Interviewer: The target is a bacterial thioredoxin-like fold domain-containing protein: MEIKILGTGCSNCKKLEANTKEAVKELNVDAQIIKVEDIRDIMKYGVMRTPAIVINEKVKMFGKVCTVDEIKKYISDEK

The starting nanobody, numbered sequentially: QVQLVESGGGLVQAGDSLRLSCAASGRIDSTYVMAWFRQAPGKEREFVAAIDWGTGDTYYADSVRGRFTISKDNAKNTVNLRMNSLKSEDTAIYYCAAIALVRDRRTGERELVSYWGQGTQVTVSS

Structure prediction before any mutation:
């Protein structure tokens, strides 16, 4: 499972990354967390605003810092 | 704030060519990337092509490379997509997008923000 955090390294991007790491730990899933920071790579996902979370190439949320519980749901939906 | 209006969609046969145009209102500067996306029925929206407004560098999805050409006209504030050798798989709503780094007034930090048009339907019959 690949989880991508789209963002330019802002504080909200760092918070989303931290919550994602916690969600992966709480679910005990085998997931790779990848930061995508280059605008040319981010743009290809078509998000309205950063930060965004992408799981297995599907955009799950953008424009906010998802809570740990929200991220756990997104991970579970991707089984 | 940028408003985008697509045009040029329509019904064509496989093998035909079609040219989409996207007119931008508002300021587009050298820091913007202009792009086309498409969404087929029952599928997620996917990237098609992009052009860096400042450098003119172009980028293409693998599925369209060699068949589609993105270009810009600075004087008309437009971006165009010429689509050759169309296939039924190209049937989708095509969206123009403007992509920029924008400073958030609350935090002062830069964020990627994209602005989108309403879309134009392209239908390729076999």
């Amino acid at each position: 499972m690949e989880i991508k955090i789209l963002g330019t390294g802002c504080s909200n991007c760092k918070k989303l990354e931290a919550n994602t790491k916690e969600a992966v730990k709480e679910l005990n899933v085998d997931a790779q967390i990848i930061k995508v920071e280059d605008i040319r790579d981010i743009m290809k996902y078509g998000v309205m605003r950063t930060p965004a979370i992408v799981i297995n190439e599907k955009v799950k949320m953008f424009g906010k810092v998802c809570t740990v519980d929200e991220i756990k749901k997104y991970i579970s939906d991707e089984k | 704030q940028v408003q985008l209006v697509e045009s040029g969609g329509g019904l064509v046969q496989a093998g035909d060519s079609l040219r989409l145009s996207c007119a931008a209102s508002g300021r587009i500067d050298s820091t913007y990337v202009m792009a086309w996306f498409r969404q087929a029925p029952g599928k997620e929206r996917e990237f098609v092509a992009a052009i860096d407004w400042g450098t003119g560098d172009t980028y293409y999805a693998d599925s369209v490379r060699g068949r589609f050409t993105i270009s810009k006209d600075n004087a008309k504030n437009t971006v165009n997509l010429r689509m050759n050798s169309l296939k039924s798989e190209d049937t989708a709503i095509y969206y123009c997008a403007a992509i920029a780094l924008v400073r958030d007034r609350r935090t002062g930090e830069r964020e990627l923000v994209s602005y989108w048009g309403q879309g134009t339907q392209v239908t390729v019959s076999s």

Designer: All structures and binding effects here are computed predictions, not experimental findings.

Interviewer: In the first round, binder leucine 101 goes to tryptophan and serine 114 to tyrosine, both in CDR3. Leu101 rests against target Ile39, and Ser114 hydrogen-bonds to the target backbone at Val47 and Met48. Would binding strengthen?

Designer: No, it is predicted to weaken, and no reliable pose emerges. Either bulky ring could be crowding the interface.

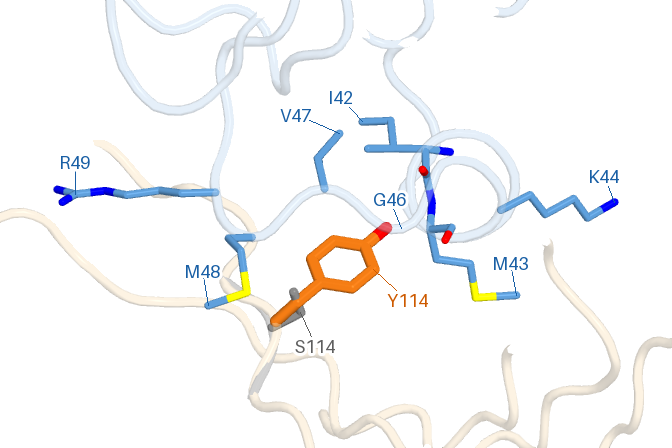
Serine 114 to tyrosine, overlaid on the earlier pose near target Val47 and Met48, with the old side chain gray, the new orange and target residues blue. Here and below, any dashes link polar atoms that lie close in one sampled model; the text counts only contacts that most of the models share.

Interviewer: CDR3's Ile99 touches target Ile39 and Met43. Is isoleucine 99 to arginine likely to hurt?

Designer: Yes, the predicted harm is large, with no dependable pose. Burying a charge against those nonpolar residues is probably costly.

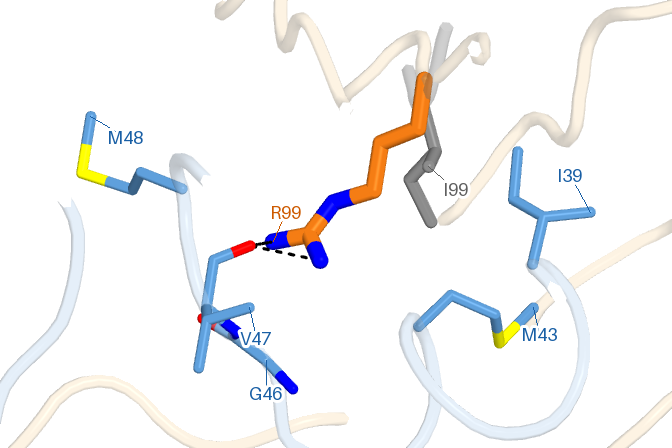
Isoleucine 99 to arginine, near target Ile39 and Met43.

Interviewer: CDR3's Leu112 nestles against target Ile39, Ile42 and Thr50, and its backbone hydrogen-bonds to Thr50. What does leucine 112 to isoleucine do?

Designer: Predicted binding strengthens, making this the running best. Ile112 keeps those contacts and adds target Thr8, so its branching may fit better. Elsewhere, binder Asp52 gains a salt bridge to target Arg40 and Ser114 settles against Met48, while Leu101 eases off Ile39.

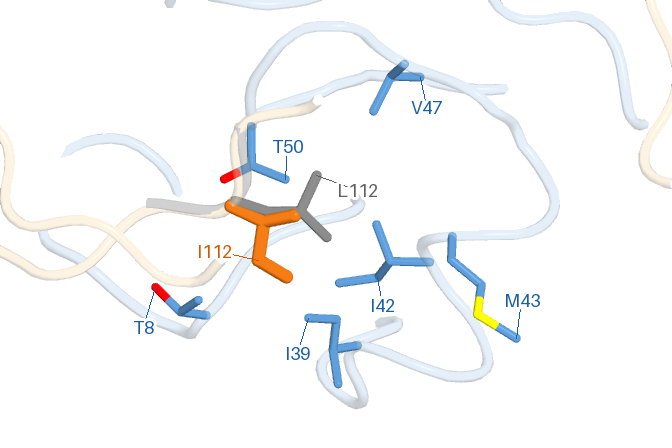
Leucine 112 to isoleucine, among target Thr8, Ile39, Ile42 and Thr50.

Interviewer: Suppose we change serine 114 to arginine, where the binder meets target Val47 and Met48. What happens?

Designer: Predicted binding drops sharply, and the model finds no convincing pose. A long side chain probably cannot fit where the backbones run so close.

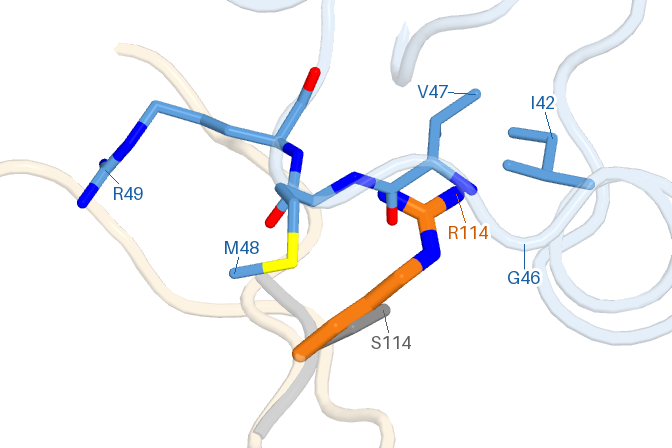
Serine 114 to arginine, overlaid on the earlier pose near target Val47 and Met48.

Interviewer: In CDR1, Val33 leans on target Ile39 and Met43. Would valine 33 to isoleucine strengthen binding?

Designer: Yes, in the prediction, and it joins the running best. The partners are unchanged, so the extra carbon may simply fill the space more snugly.

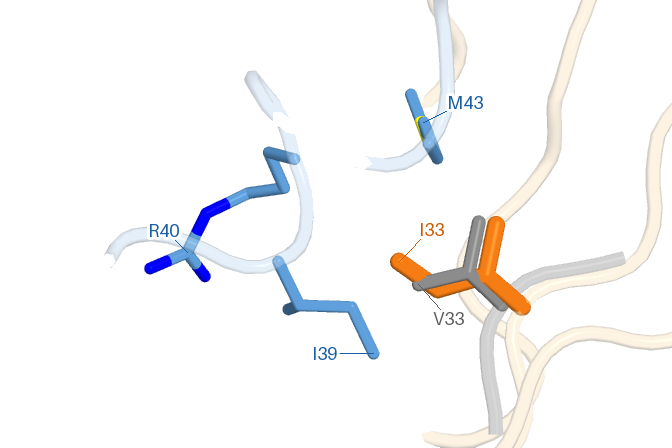
Valine 33 to isoleucine, near target Ile39 and Met43.

Interviewer: CDR2's Tyr59 lies against target Arg40 and Met43, while Leu101 only grazes Thr8 and Ile39. Are tyrosine 59 to isoleucine and leucine 101 to valine harmful together?

Designer: No, they are predicted to be about neutral, and we keep neither. Ile59 retains only Arg40, and Val101 brushes Ile39. The lost contacts seem to matter little.

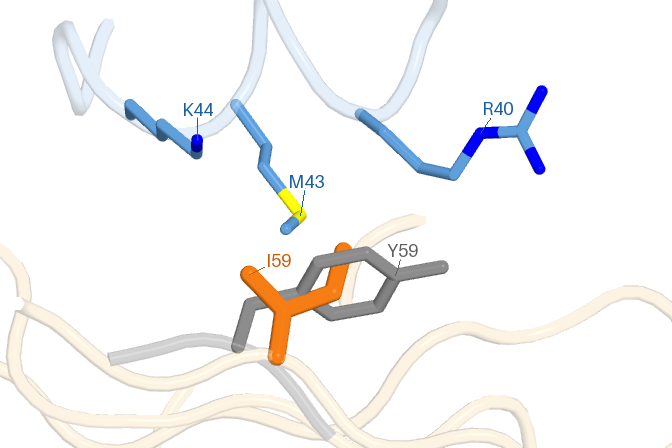
Tyrosine 59 to isoleucine, near target Arg40 and Met43.

Interviewer: What follows from isoleucine 99 to threonine, against target Ile39 and Met43?

Designer: Modelled binding weakens. Thr99 touches both, but binder Tyr59 loses Met43 and Ile112 loses its packing against Thr50. A smaller, polar side chain probably suits this greasy patch less well.

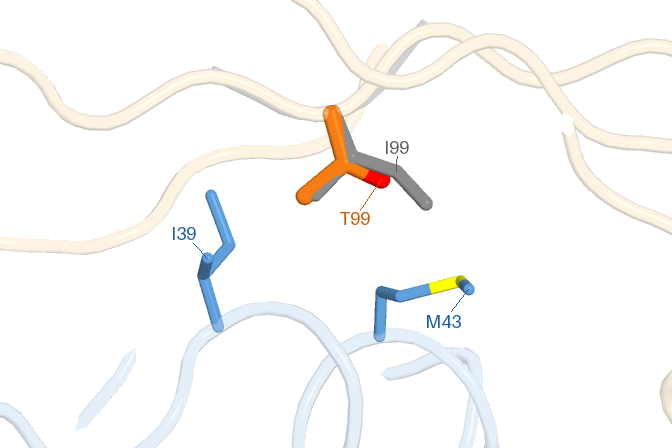
Isoleucine 99 to threonine, near target Ile39 and Met43.

Interviewer: Say we take isoleucine 99 to glutamine at that patch, plus glutamate 109 to aspartate. CDR3's Glu109 touches target Cys10 and Ser11 and hydrogen-bonds to Ser11.

Designer: Predicted binding falls steeply. Gln99 loses Ile39, and binder Tyr59 loses Met43. Asp109 keeps the hydrogen bonds but no longer packs against Ser11. Polarity at 99 is a plausible cause, though either mutation could contribute.

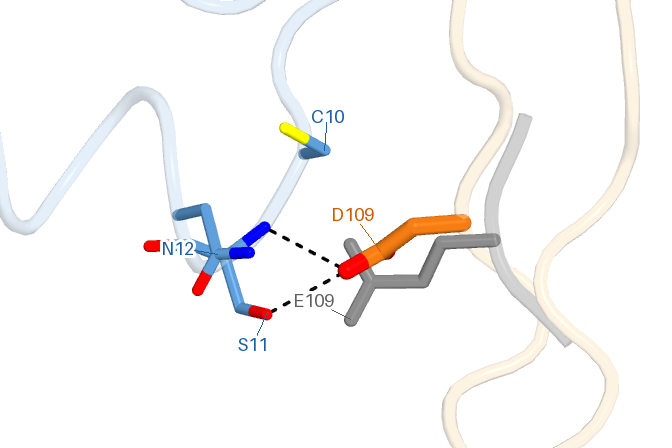
Glutamate 109 to aspartate, near target Cys10 and Ser11.

Interviewer: Would tyrosine 59 to tryptophan with isoleucine 99 to phenylalanine strengthen binding? Both old residues touch target Met43, with Tyr59 also on Arg40 and Ile99 on Ile39.

Designer: Yes, predicted binding improves, and both enter the running best. Trp59 lies on Arg40, and Phe99 spans Met43 and Gly46. Binder Phe37 gains Met43 as Ile33 loses it, and Asp57 forms a salt bridge with Arg40. Flat rings may cover this surface better, but the round cannot apportion credit.

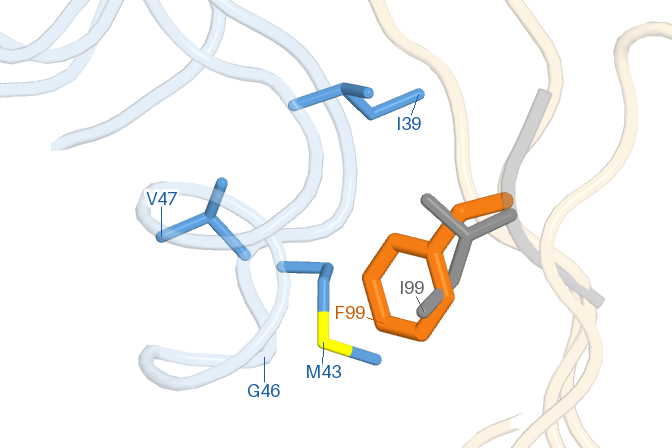
Isoleucine 99 to phenylalanine, near target Met43 and Gly46.

Interviewer: CDR3's Asp104 has no lasting contact with the target. Is aspartate 104 to threonine harmful?

Designer: No, it is likely neutral by the model, and is not kept. Thr104 makes no steady contact either, which probably explains the tolerance, although binder Arg45 loses a hydrogen bond to target Gly46.

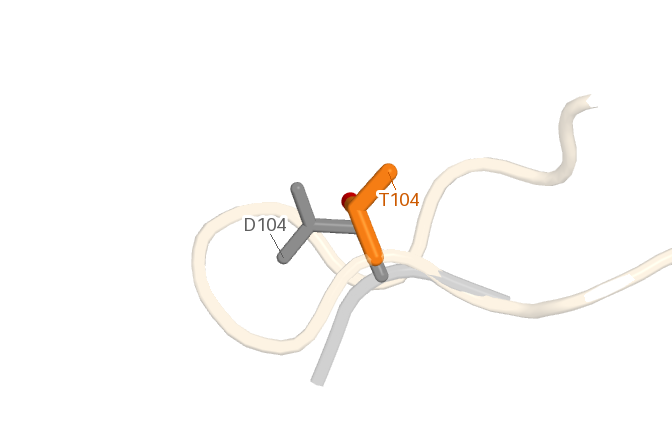
Aspartate 104 to threonine, with no target residue close enough to draw.

Interviewer: Phe99 covers target Met43 and Gly46, and CDR3's Glu111 forms a salt bridge with target Arg49. What about phenylalanine 99 to isoleucine with glutamate 111 to glutamine?

Designer: Predicted binding weakens. Ile99 trades Gly46 for Ile39, and neutral Gln111 touches Arg49 without the salt bridge. Losing the ring, the charge or both could explain it.

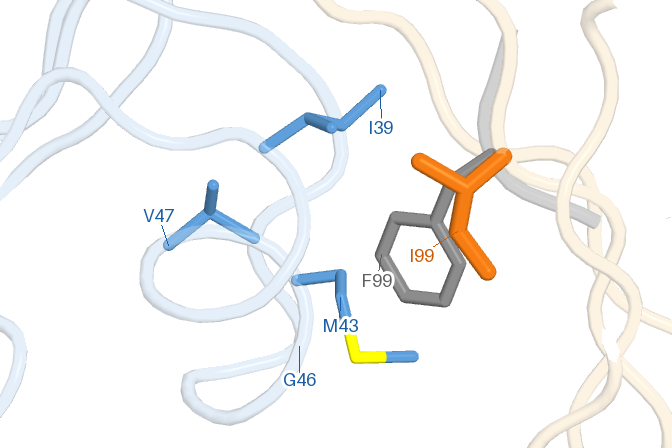
Phenylalanine 99 to isoleucine, near target Ile39, Met43 and Gly46.

Interviewer: Suppose we make serine 114 to glycine, at those hydrogen bonds to target Val47 and Met48?

Designer: Computed binding decreases. The backbone bond to Met48 survives, but the bond to Val47 goes, and binder Val113 slips off Arg49. With the bulky replacements, this suggests the site needs something small that carries a hydroxyl.

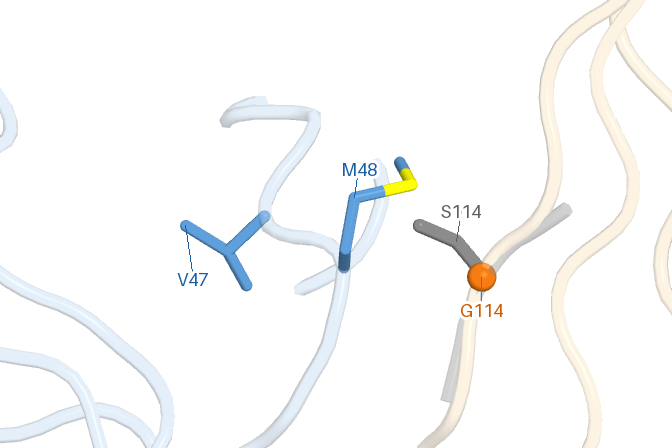
Serine 114 to glycine, near target Val47 and Met48.

Interviewer: Would glutamate 111 to aspartate, opposite target Arg49, strengthen binding?

Designer: No, predicted binding stays about the same, so Glu111 remains. Asp111 preserves the salt bridge, suggesting that chain length matters little here. Binder Arg45 loses its bond to Gly46, and Glu109 its packing against Ser11, at little apparent cost.

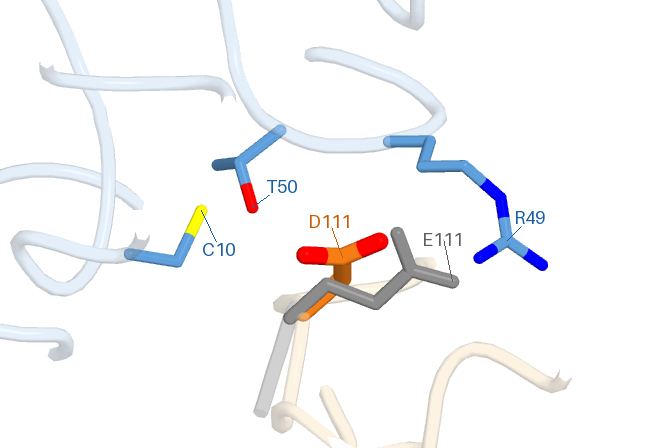
Glutamate 111 to aspartate, near target Arg49.

Interviewer: Is phenylalanine 99 to valine, over target Met43 and Gly46, likely to hurt?

Designer: Yes, it is predicted to. Val99 touches Ile39 and Met43 but misses Gly46, while binder Ile33 regains Met43. As a lone mutation, it supports the idea that the ring's size and reach help.

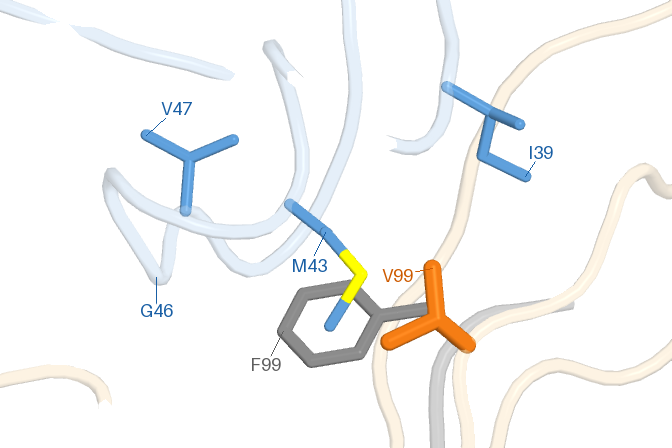
Phenylalanine 99 to valine, near target Ile39, Met43 and Gly46.

Interviewer: What comes of phenylalanine 99 to leucine at that spot, with arginine 110 to tyrosine? CDR3's Arg110 hydrogen-bonds through its backbone to target Thr8.

Designer: Predicted binding becomes much weaker. Leu99 holds only Met43, and Tyr110 keeps the backbone bond. Losing Gly46 may contribute, but the contacts don't explain so large a drop or separate the mutations.

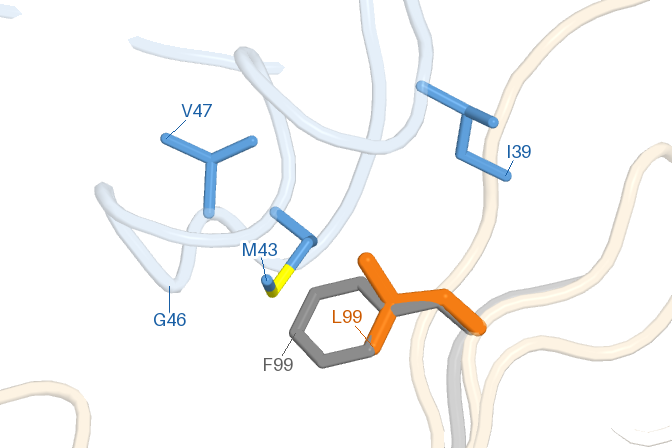
Phenylalanine 99 to leucine, near target Met43 and Gly46.

Interviewer: And if we introduce phenylalanine 99 to proline, again facing target Met43 and Gly46?

Designer: Modelled binding falls a long way. Pro99 keeps only Met43, although binder Ser114 gains packing against Met48. Proline covers less surface and may distort the base of CDR3.

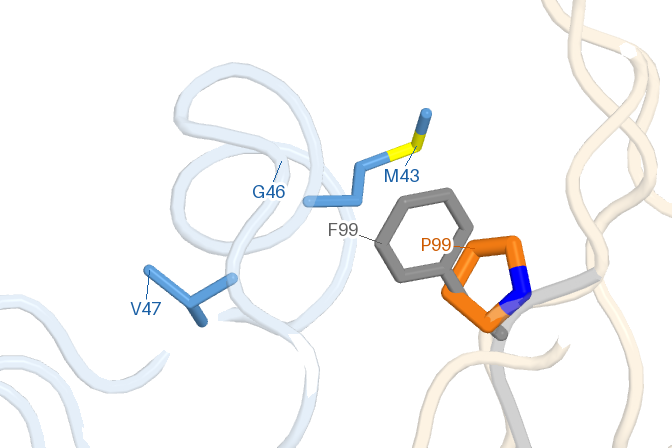
Phenylalanine 99 to proline, near target Met43 and Gly46.

Interviewer: Which design comes out best overall?

Designer: The one with Ile33, Trp59, Phe99 and Ile112. It has a confidently modelled interface and is predicted to bind far better than the start: QVQLVESGGGLVQAGDSLRLSCAASGRIDSTYIMAWFRQAPGKEREFVAAIDWGTGDTWYADSVRGRFTISKDNAKNTVNLRMNSLKSEDTAIYYCAAFALVRDRRTGEREIVSYWGQGTQVTVSS

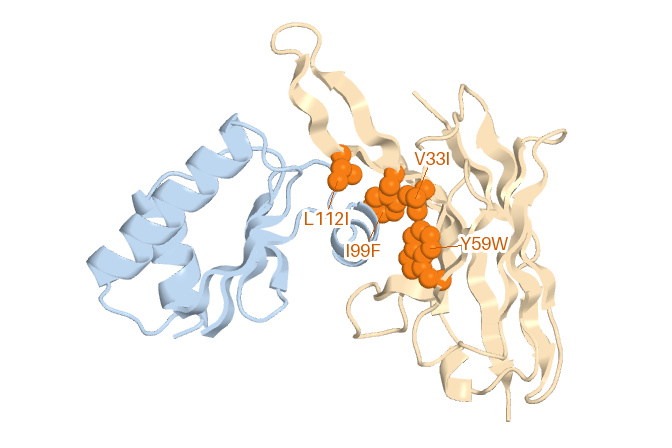
The final complex, with the target pale blue, the binder pale orange and the mutated side chains as orange spheres.

Interviewer: So what does this target want from a binder?

Designer: The predictions favor nonpolar coverage of target Ile39, Ile42 and Met43, with isoleucine at binder positions 33 and 112 and phenylalanine at 99 reaching Gly46. Framework Phe37, Phe47 and Trp116 extend that coverage.

Around it, the favored design sets Asp52, Asp57 and Trp59 against target Arg40, and an acid at 111, where either length serves, against Arg49. Binder residues 109, 110, 112 and 114 hydrogen-bond to target Ser11, Thr8, Thr50 and the Val47–Met48 backbone, respectively. Positions 101 and 104 appear peripheral.

The predictions argue against charged, polar or small residues at 99, especially arginine and proline, and against either adding bulk or removing the hydroxyl at 114.